The starting design is an 81-residue minibinder of three helices, set against a DUF982 domain-containing protein from a Caulobacteraceae bacterium.

Target sequence: MPIQRAYIALISWIDGDVEDADELRVFAESAESAKTLAREIWLRTKAPLWPTCRITSVEAFPPTRLSSLA

Starting design: SDLYALLQELISLAREAAKKAKSPEDARKIAEELQEKFERIVREELEEEGEEELSEEDERIIRTLTDHGVLAFLRYYRELQ

Predicted structure:
Amino acid sequence: MPIQRAYIALISWIDGDVEDADELRVFAESAESAKTLAREIWLRTKAPLWPTCRITSVEAFPPTRLSSLA
Amino acid sequence: SDLYALLQELISLAREAAKKAKSPEDARKIAEELQEKFERIVREELEEEGEEELSEEDERIIRTLTDHGVLAFLRYYRELQ
Repeated sequence: MPIQRAYIALISWIDGDVEDADELRVFAESAESAKTLAREIWLRTKAPLWPTCRITSVEAFPPTRLSSLA
Repeated sequence: SDLYALLQELISLAREAAKKAKSPEDARKIAEELQEKFERIVREELEEEGEEELSEEDERIIRTLTDHGVLAFLRYYRELQ
């Protein structure tokens, strides 16, 4: 099983004049995998309530800054 | 160095600031002020954690958390109207 770690994913989105963002905690193998997973969860849970929304960015990073692990 | 805790601090400050906005023009001015304030808070926290210069990843974290906090302010302001 691939090694997974926690990530904080931040999704920015817009729907007409509404601009907002959501945060999710996800477990993934990498930041790129975390972004993909977070996008899928967000589409499944948020987009039905906001059917015309568009994601403008997805960012992901570990909850602890990597430089502090040295 | 708990980035989640830092994010929650910014969101809490955004919520309180939204209560102070008196008009859309006032909210715009406050949002600009929060942009600068949140950037300083995040940057200072990351600089305090290490003796190293901030990396490109650190700059991305600063921008990302700052932008998220300002968006939270705008959301809370809209909800209060």

All structures here are computed, and every outcome is a prediction drawn from a modelled interface, not a measurement.

The binder lays its third helix across the target's strands. At one end, binder Ile61, Thr64 and Leu65 cover a hydrophobic patch formed by target Leu10 and Phe61. In the middle, binder His68 hydrogen-bonds to target Glu23. Farther along, binder Leu71, Arg75 and Arg78 follow the acidic stretch around target Glu19 and Asp20. The first helix contributes Leu3, Tyr4 and Leu7, which meet target Pro63, Ile8 and Glu23 respectively, while binder Leu46 and Asp58 hold Arg65 in a target loop.

## Round 1: Tyr4Trp and His68Thr

Introduced together into the starting design, Tyr4Trp and His68Thr are a major setback for predicted binding. Before the change, binder Tyr4 rests on target Ile8, and binder His68 lies against target Leu10, Ala21 and Asp22 while hydrogen-bonding to Glu23. The variant has no reliable placement, so its contacts cannot be read. Threonine is short and less suited to a helix, and may fail to fill the histidine's space, but this round cannot separate the two mutations.

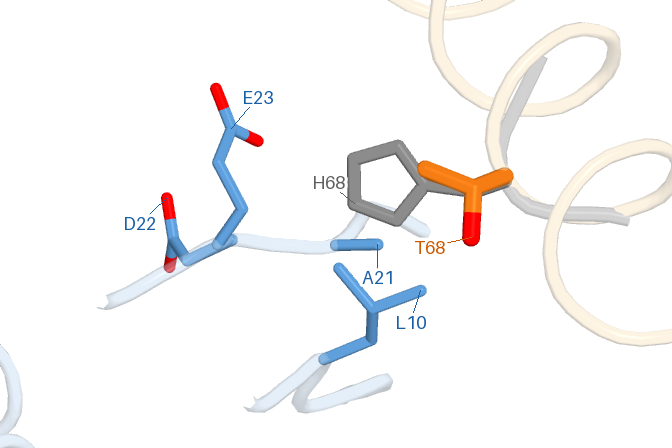
His68Thr laid onto the earlier pose near target Leu10, Ala21, Asp22 and Glu23, with the old side chain gray, the new one orange and target residues blue. Here and below, any dashes link polar atoms that lie close in one sampled model; the description keeps to bonds found in a majority of the models.

## Round 2: Glu52Tyr and His68Asn

With Glu52Tyr and His68Asn, the predicted association with the target deteriorates sharply, and again no dependable pose emerges. Glu52, in a binder loop, only grazes target Ser67, whereas His68 is central to the interface. Asparagine can form hydrogen bonds but lacks the ring's reach and flat packing surface. Two losses that share a replacement of His68 cast suspicion on that change, though each includes a second mutation.

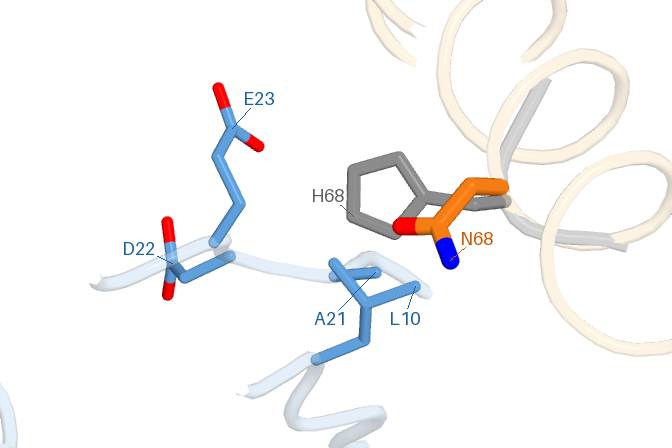
His68Asn laid onto the earlier pose, with target Leu10, Ala21, Asp22 and Glu23.

## Round 3: Arg60Leu

For Arg60Leu, the prediction is greatly reduced binding. Binder Arg60, on the third helix, makes only glancing contact with target Glu59, and the leucine variant cannot be placed with confidence. So light a contact hardly explains the loss. One possibility is that an acid-rich binder can ill afford to give up a positive charge facing an acidic surface.

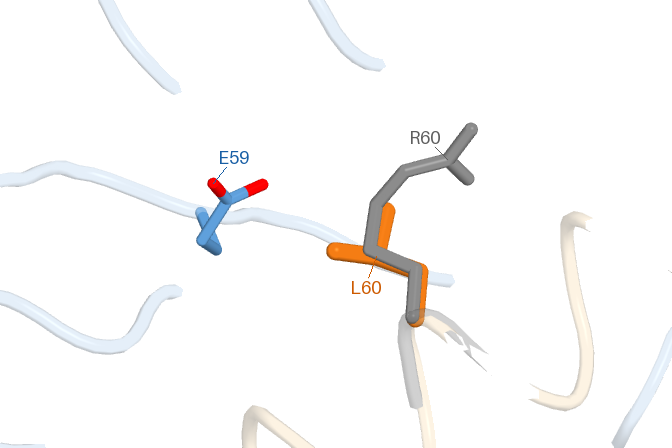
Arg60Leu laid onto the earlier pose, beside target Glu59.

## Round 4: Tyr4Asn and Thr64Phe

In the starting design, Tyr4Asn with Thr64Phe is a large predicted setback, leaving no trustworthy pose. Asparagine removes the ring that binder Tyr4 sets on target Ile8. Phenylalanine puts a bulky ring where binder Thr64 fits against target Leu10 and Glu59. Lost packing at the first site or crowding at the second could each be responsible.

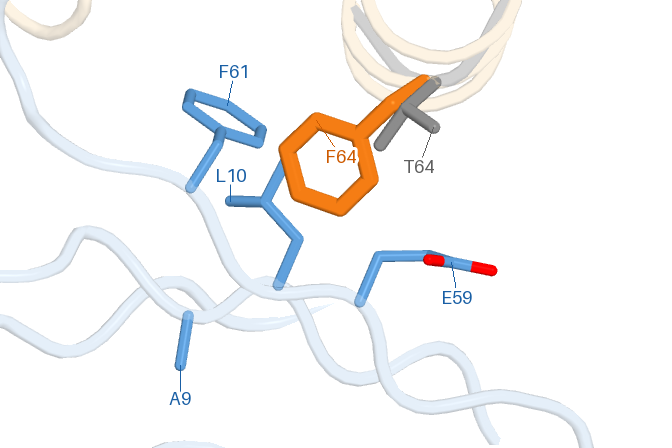
Thr64Phe laid onto the earlier pose, among target Ala9, Leu10, Glu59 and Phe61.

## Round 5: Leu46Pro

With Leu46Pro, the modelled association weakens severely, and the binder's position becomes uncertain. Leu46, on the binder's second helix, lies against target Arg65 and makes a backbone hydrogen bond to it. Proline has no amide hydrogen and tends to break helices, so it probably distorts the backbone that receives this arginine.

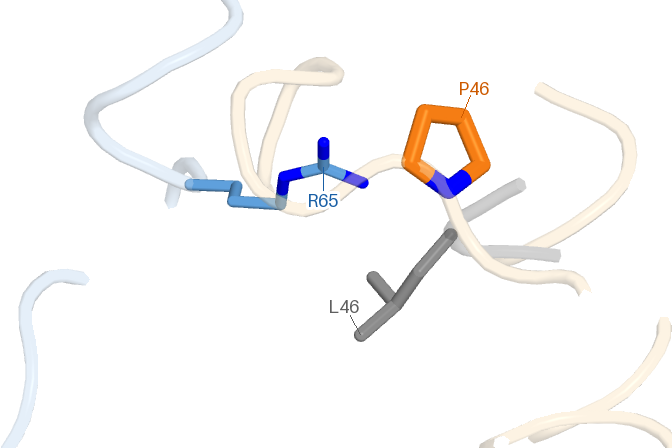
Leu46Pro laid onto the earlier pose, next to target Arg65.

## Round 6: Glu57Ala

The predicted call on Glu57Ala is reduced binding, a plain loss but smaller than the earlier ones. Binder Glu57, early in the third helix, just brushes target Leu66, and the alanine variant yields no firm pose. The contacts do not account for this result. The starting design remains the running best.

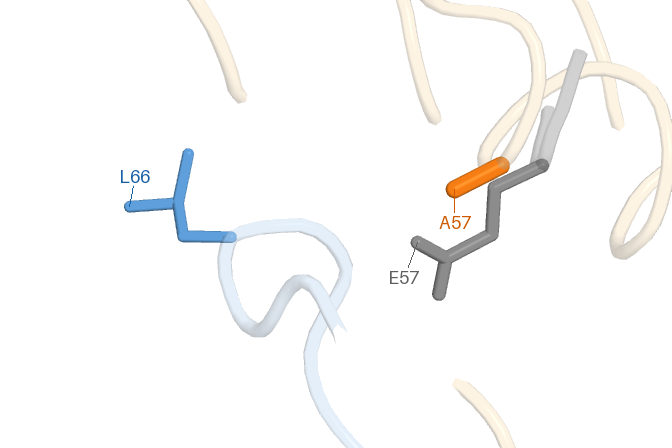
Glu57Ala, with target Leu66.

## Round 7: Asp67Lys

Introduced into this binder, Asp67Lys is a large improvement for predicted binding. Asp67, on the third helix, has no lasting contact with the target. The longer lysine reaches lightly to target Ser12, Glu19, Thr56 and Ser57. Elsewhere, binder Ser1 gains a backbone hydrogen bond with target Arg65, and binder His68 loses its bond to target Glu23.

Because the new contacts are slight, charge is the likelier explanation: an acid near target Glu19 gives way to a base, which should turn repulsion into attraction. This variant becomes the running best.

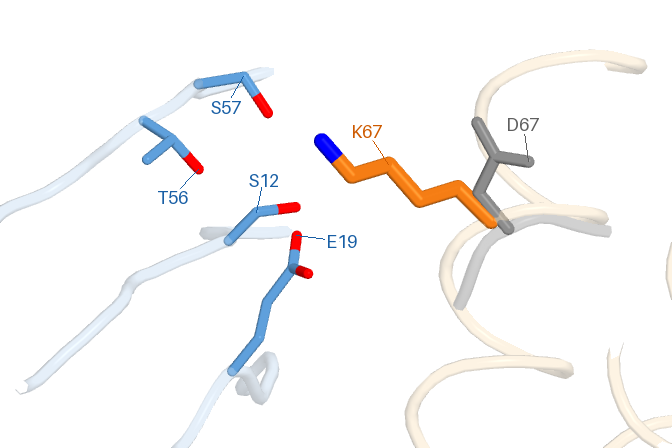
Asp67Lys, with target Ser12, Glu19, Thr56 and Ser57.

## Round 8: Glu36Pro

With Glu36Pro, the predicted association holds about level. Neither residue makes a steady target contact from this spot on the binder's second helix, which may be why proline is tolerated here and not at position 46. It could still strain the fold, and the mutation is not carried forward.

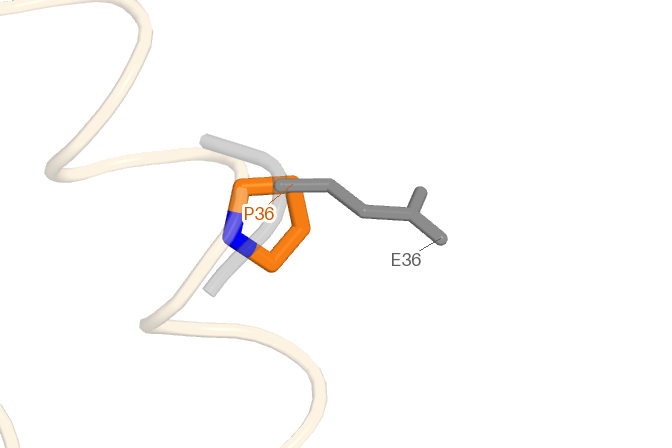
Glu36Pro, with no target residue close enough to be drawn.

## Round 9: Leu3Lys

Leu3Lys is predicted to make little difference to binding. In the running best, binder Leu3 contacts target Phe61, Pro63 and Arg65, and shares a backbone hydrogen bond with Pro63. Lysine keeps all but the Arg65 contact, presumably because its aliphatic stem can stand in for leucine and the backbone bond needs no particular side chain.

Other contacts trade off: binder Ser1 loses its bond with target Arg65, for example, while binder His68 recovers its bond to target Glu23. Leu3 stays.

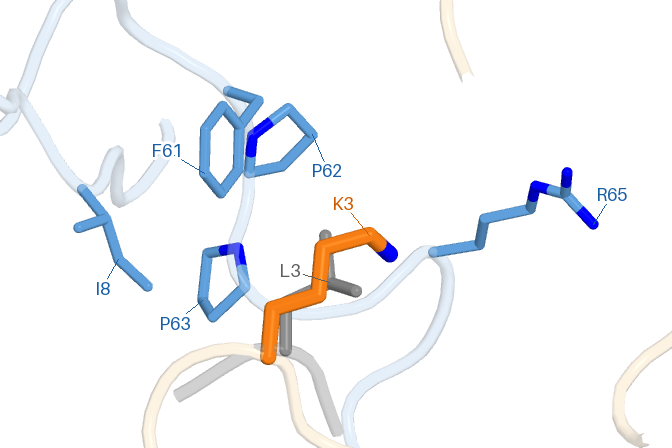
Leu3Lys, with target Ile8, Phe61, Pro62, Pro63 and Arg65.

## Round 10: Arg78Met

Placed in the running best, Arg78Met is a major setback for computed binding. Arg78, near the end of the binder's third helix, forms a salt bridge with target Asp20. Methionine is long but uncharged, and finds no steady partner. Added packing of binder Ile61 on target Phe61 does not compensate. This lone mutation suggests that the charge pair is an important anchor.

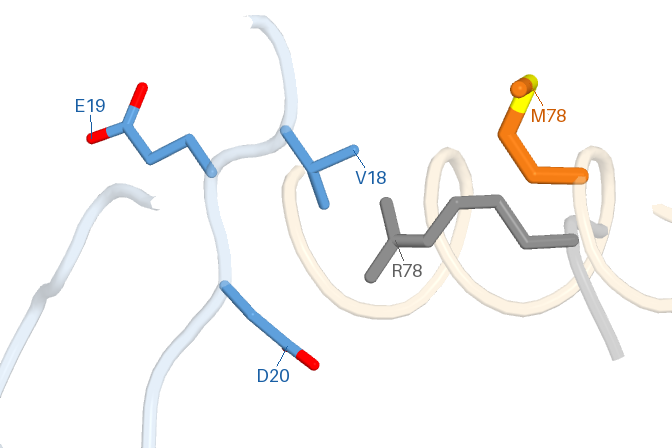
Arg78Met, with target Val18, Glu19 and Asp20.

## Round 11: Tyr4Leu and Leu71Glu

With Tyr4Leu and Leu71Glu, the predicted association deteriorates greatly and the pose shifts. Binder Leu71 lies on target Glu19, Asp20 and Ala21, but glutamate keeps none of these contacts, plausibly because the neighbouring acids repel it. Binder position 4 leaves target Ile8 for Leu10, Ala21, Asp22 and Glu23. Binder Arg60 and Thr64 also come away from target Glu59 and Leu10 respectively. This round alone cannot say which mutation drives the move.

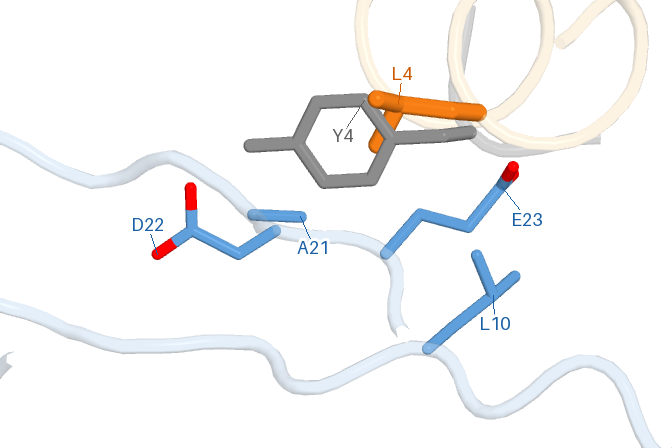
Tyr4Leu, with the old binder laid onto the new pose, near target Leu10, Ala21, Asp22 and Glu23.

## Round 12: Asp2Ser

The predicted call on Asp2Ser is essentially unchanged binding. Asp2, just ahead of the binder's first helix, skims target Pro63, and serine skims both Pro63 and Thr64. Binder Ser1 loses its backbone bond with target Arg65 at no evident cost. This edge seems to ask little of the side chain, and the mutation is not kept.

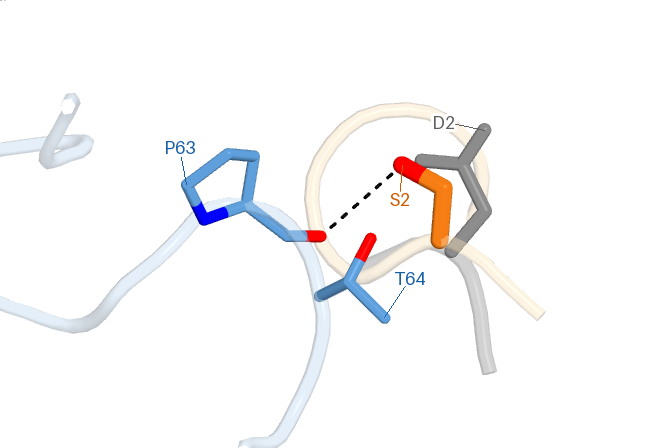
Asp2Ser, with target Pro63 and Thr64.

## Round 13: Asp2Ser and Tyr4Leu

Introduced together, Asp2Ser and Tyr4Leu are a neutral change for predicted binding. Binder Ser2 again sits lightly by target Pro63 and Thr64. Binder Leu4 keeps the tyrosine's contact with target Ile8, and adds packing on Arg25 and a backbone hydrogen bond with Pro63, while binder Leu71 slips off target Ala21.

The running best is unchanged. Since leucine is tolerated at position 4 here, Leu71Glu becomes the likelier cause of the loss in round 11.

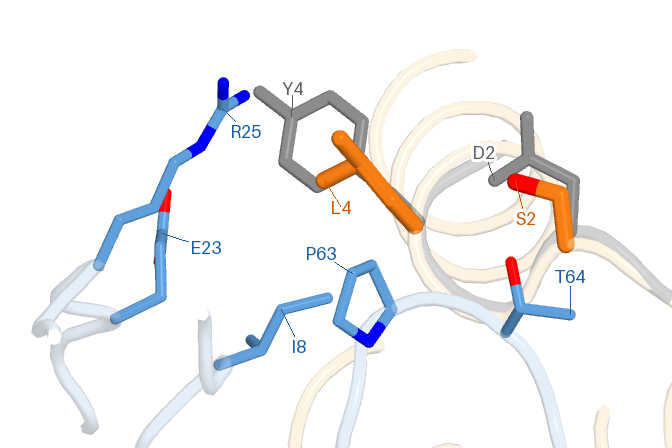
Tyr4Leu and Asp2Ser, with target Ile8, Glu23, Arg25, Pro63 and Thr64.

## Round 14: Tyr4Trp

With Tyr4Trp, the predicted association improves greatly. Where tyrosine meets only target Ile8, tryptophan spreads across Ile8, Glu23 and Arg25. Its broad ring can cover both a hydrophobic side chain and the stems of charged ones, which may explain why it gains where the smaller leucine does not.

Binder Ile61 picks up target Phe61, and binder His68 regains its bond to target Glu23, while binder Ser1, Arg60 and Leu71 give up some contact. This variant becomes the running best. It also points to His68Thr as the trouble in round 1, although that design lacked Lys67.

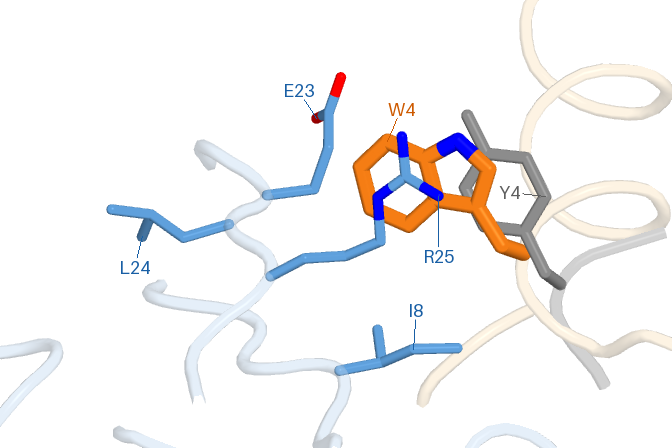
Tyr4Trp, with target Ile8, Glu23, Leu24 and Arg25.

## Round 15: Thr64Ala and Ala72Ile

For Thr64Ala with Ala72Ile, the prediction is plainly enhanced binding. In the running best, binder Thr64 contacts target Leu10, Glu59 and Phe61, and alanine keeps only Glu59. Binder Ala72 has no regular partner, while isoleucine just reaches target Ala21 and Glu23.

Along the same helix, binder Leu65 now packs against target Leu10, Leu71 returns to target Ala21, and Arg75 adds a salt bridge with target Asp22. The helix may be seating better, but neither mutation can be credited alone. Both enter the running best.

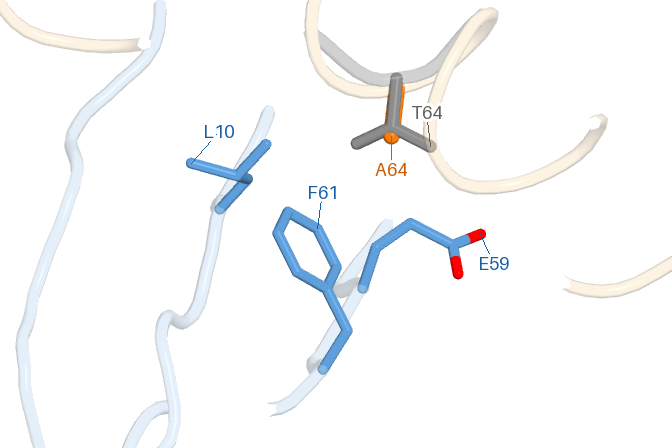
Thr64Ala, with target Leu10, Glu59 and Phe61.

## Round 16: Asp2Asn and Ala64Gln

Added to the running best, Asp2Asn and Ala64Gln are neutral for predicted binding. Binder Asn2 grazes target Pro63 as aspartate does, and binder Gln64 lies on target Glu59 as alanine does, though binder Leu65 loses target Leu10. Position 64 thus appears to accept a longer, flexible side chain, so smallness is not a strict requirement. Neither mutation is kept.

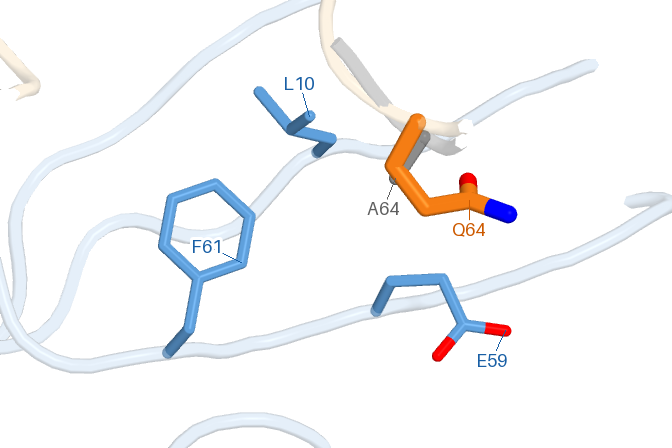
Ala64Gln, with target Leu10, Glu59 and Phe61.

## The best design and what the target wants

The best design overall is the one from round 15, carrying Tyr4Trp, Thr64Ala, Asp67Lys and Ala72Ile. It is predicted to bind far better than the start, with a confidently modelled interface.

Final design: SDLWALLQELISLAREAAKKAKSPEDARKIAEELQEKFERIVREELEEEGEEELSEEDERIIRALTKHGVLIFLRYYRELQ

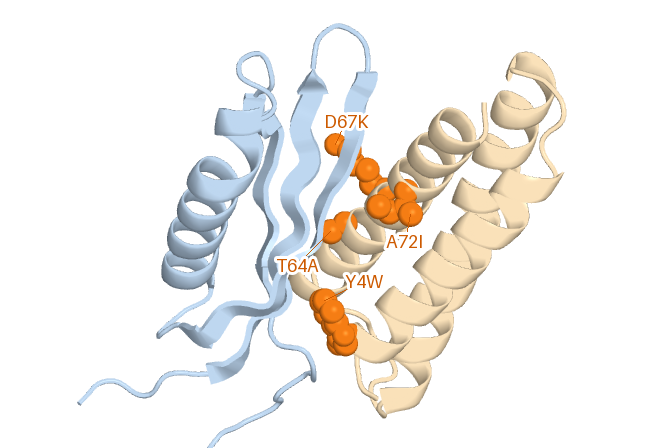
The whole final complex, with the target pale blue, the binder pale orange and the side chains that differ from the start as orange spheres.

The predictions favor positive charge along the binder's third helix, facing the target's acids. In the final model, binder Lys67 pairs with target Glu19, Arg75 with Asp20 and Asp22, and Arg78 with Asp20. Binder Arg60 pairs with target Glu59, despite lying near the like charge of target Lys35. The target's Arg65 calls for the opposite charge, supplied by binder Asp58, with the backbone of binder Leu46 alongside.

They also favor a broad aromatic ring at binder position 4, over target Ile8, Glu23 and Arg25. Hydrophobic binder residues Ile61 and Leu65 cover the patch of target Leu10 and Phe61, and binder Leu71 lies along target Glu19 to Ala21. Binder His68 is best retained, and Ala64 and Ile72 are supported as a pair. Binder positions 2 and 3 tolerate the substitutions tried.

The predictions argue against an acid at binder position 67, stripping the charge from Arg60 or Arg78, proline at 46 and, for unclear reasons, alanine at 57. Glutamate at 71, smaller residues at 68, asparagine at 4 and phenylalanine at 64 also look unfavorable, though each was tested only alongside another mutation.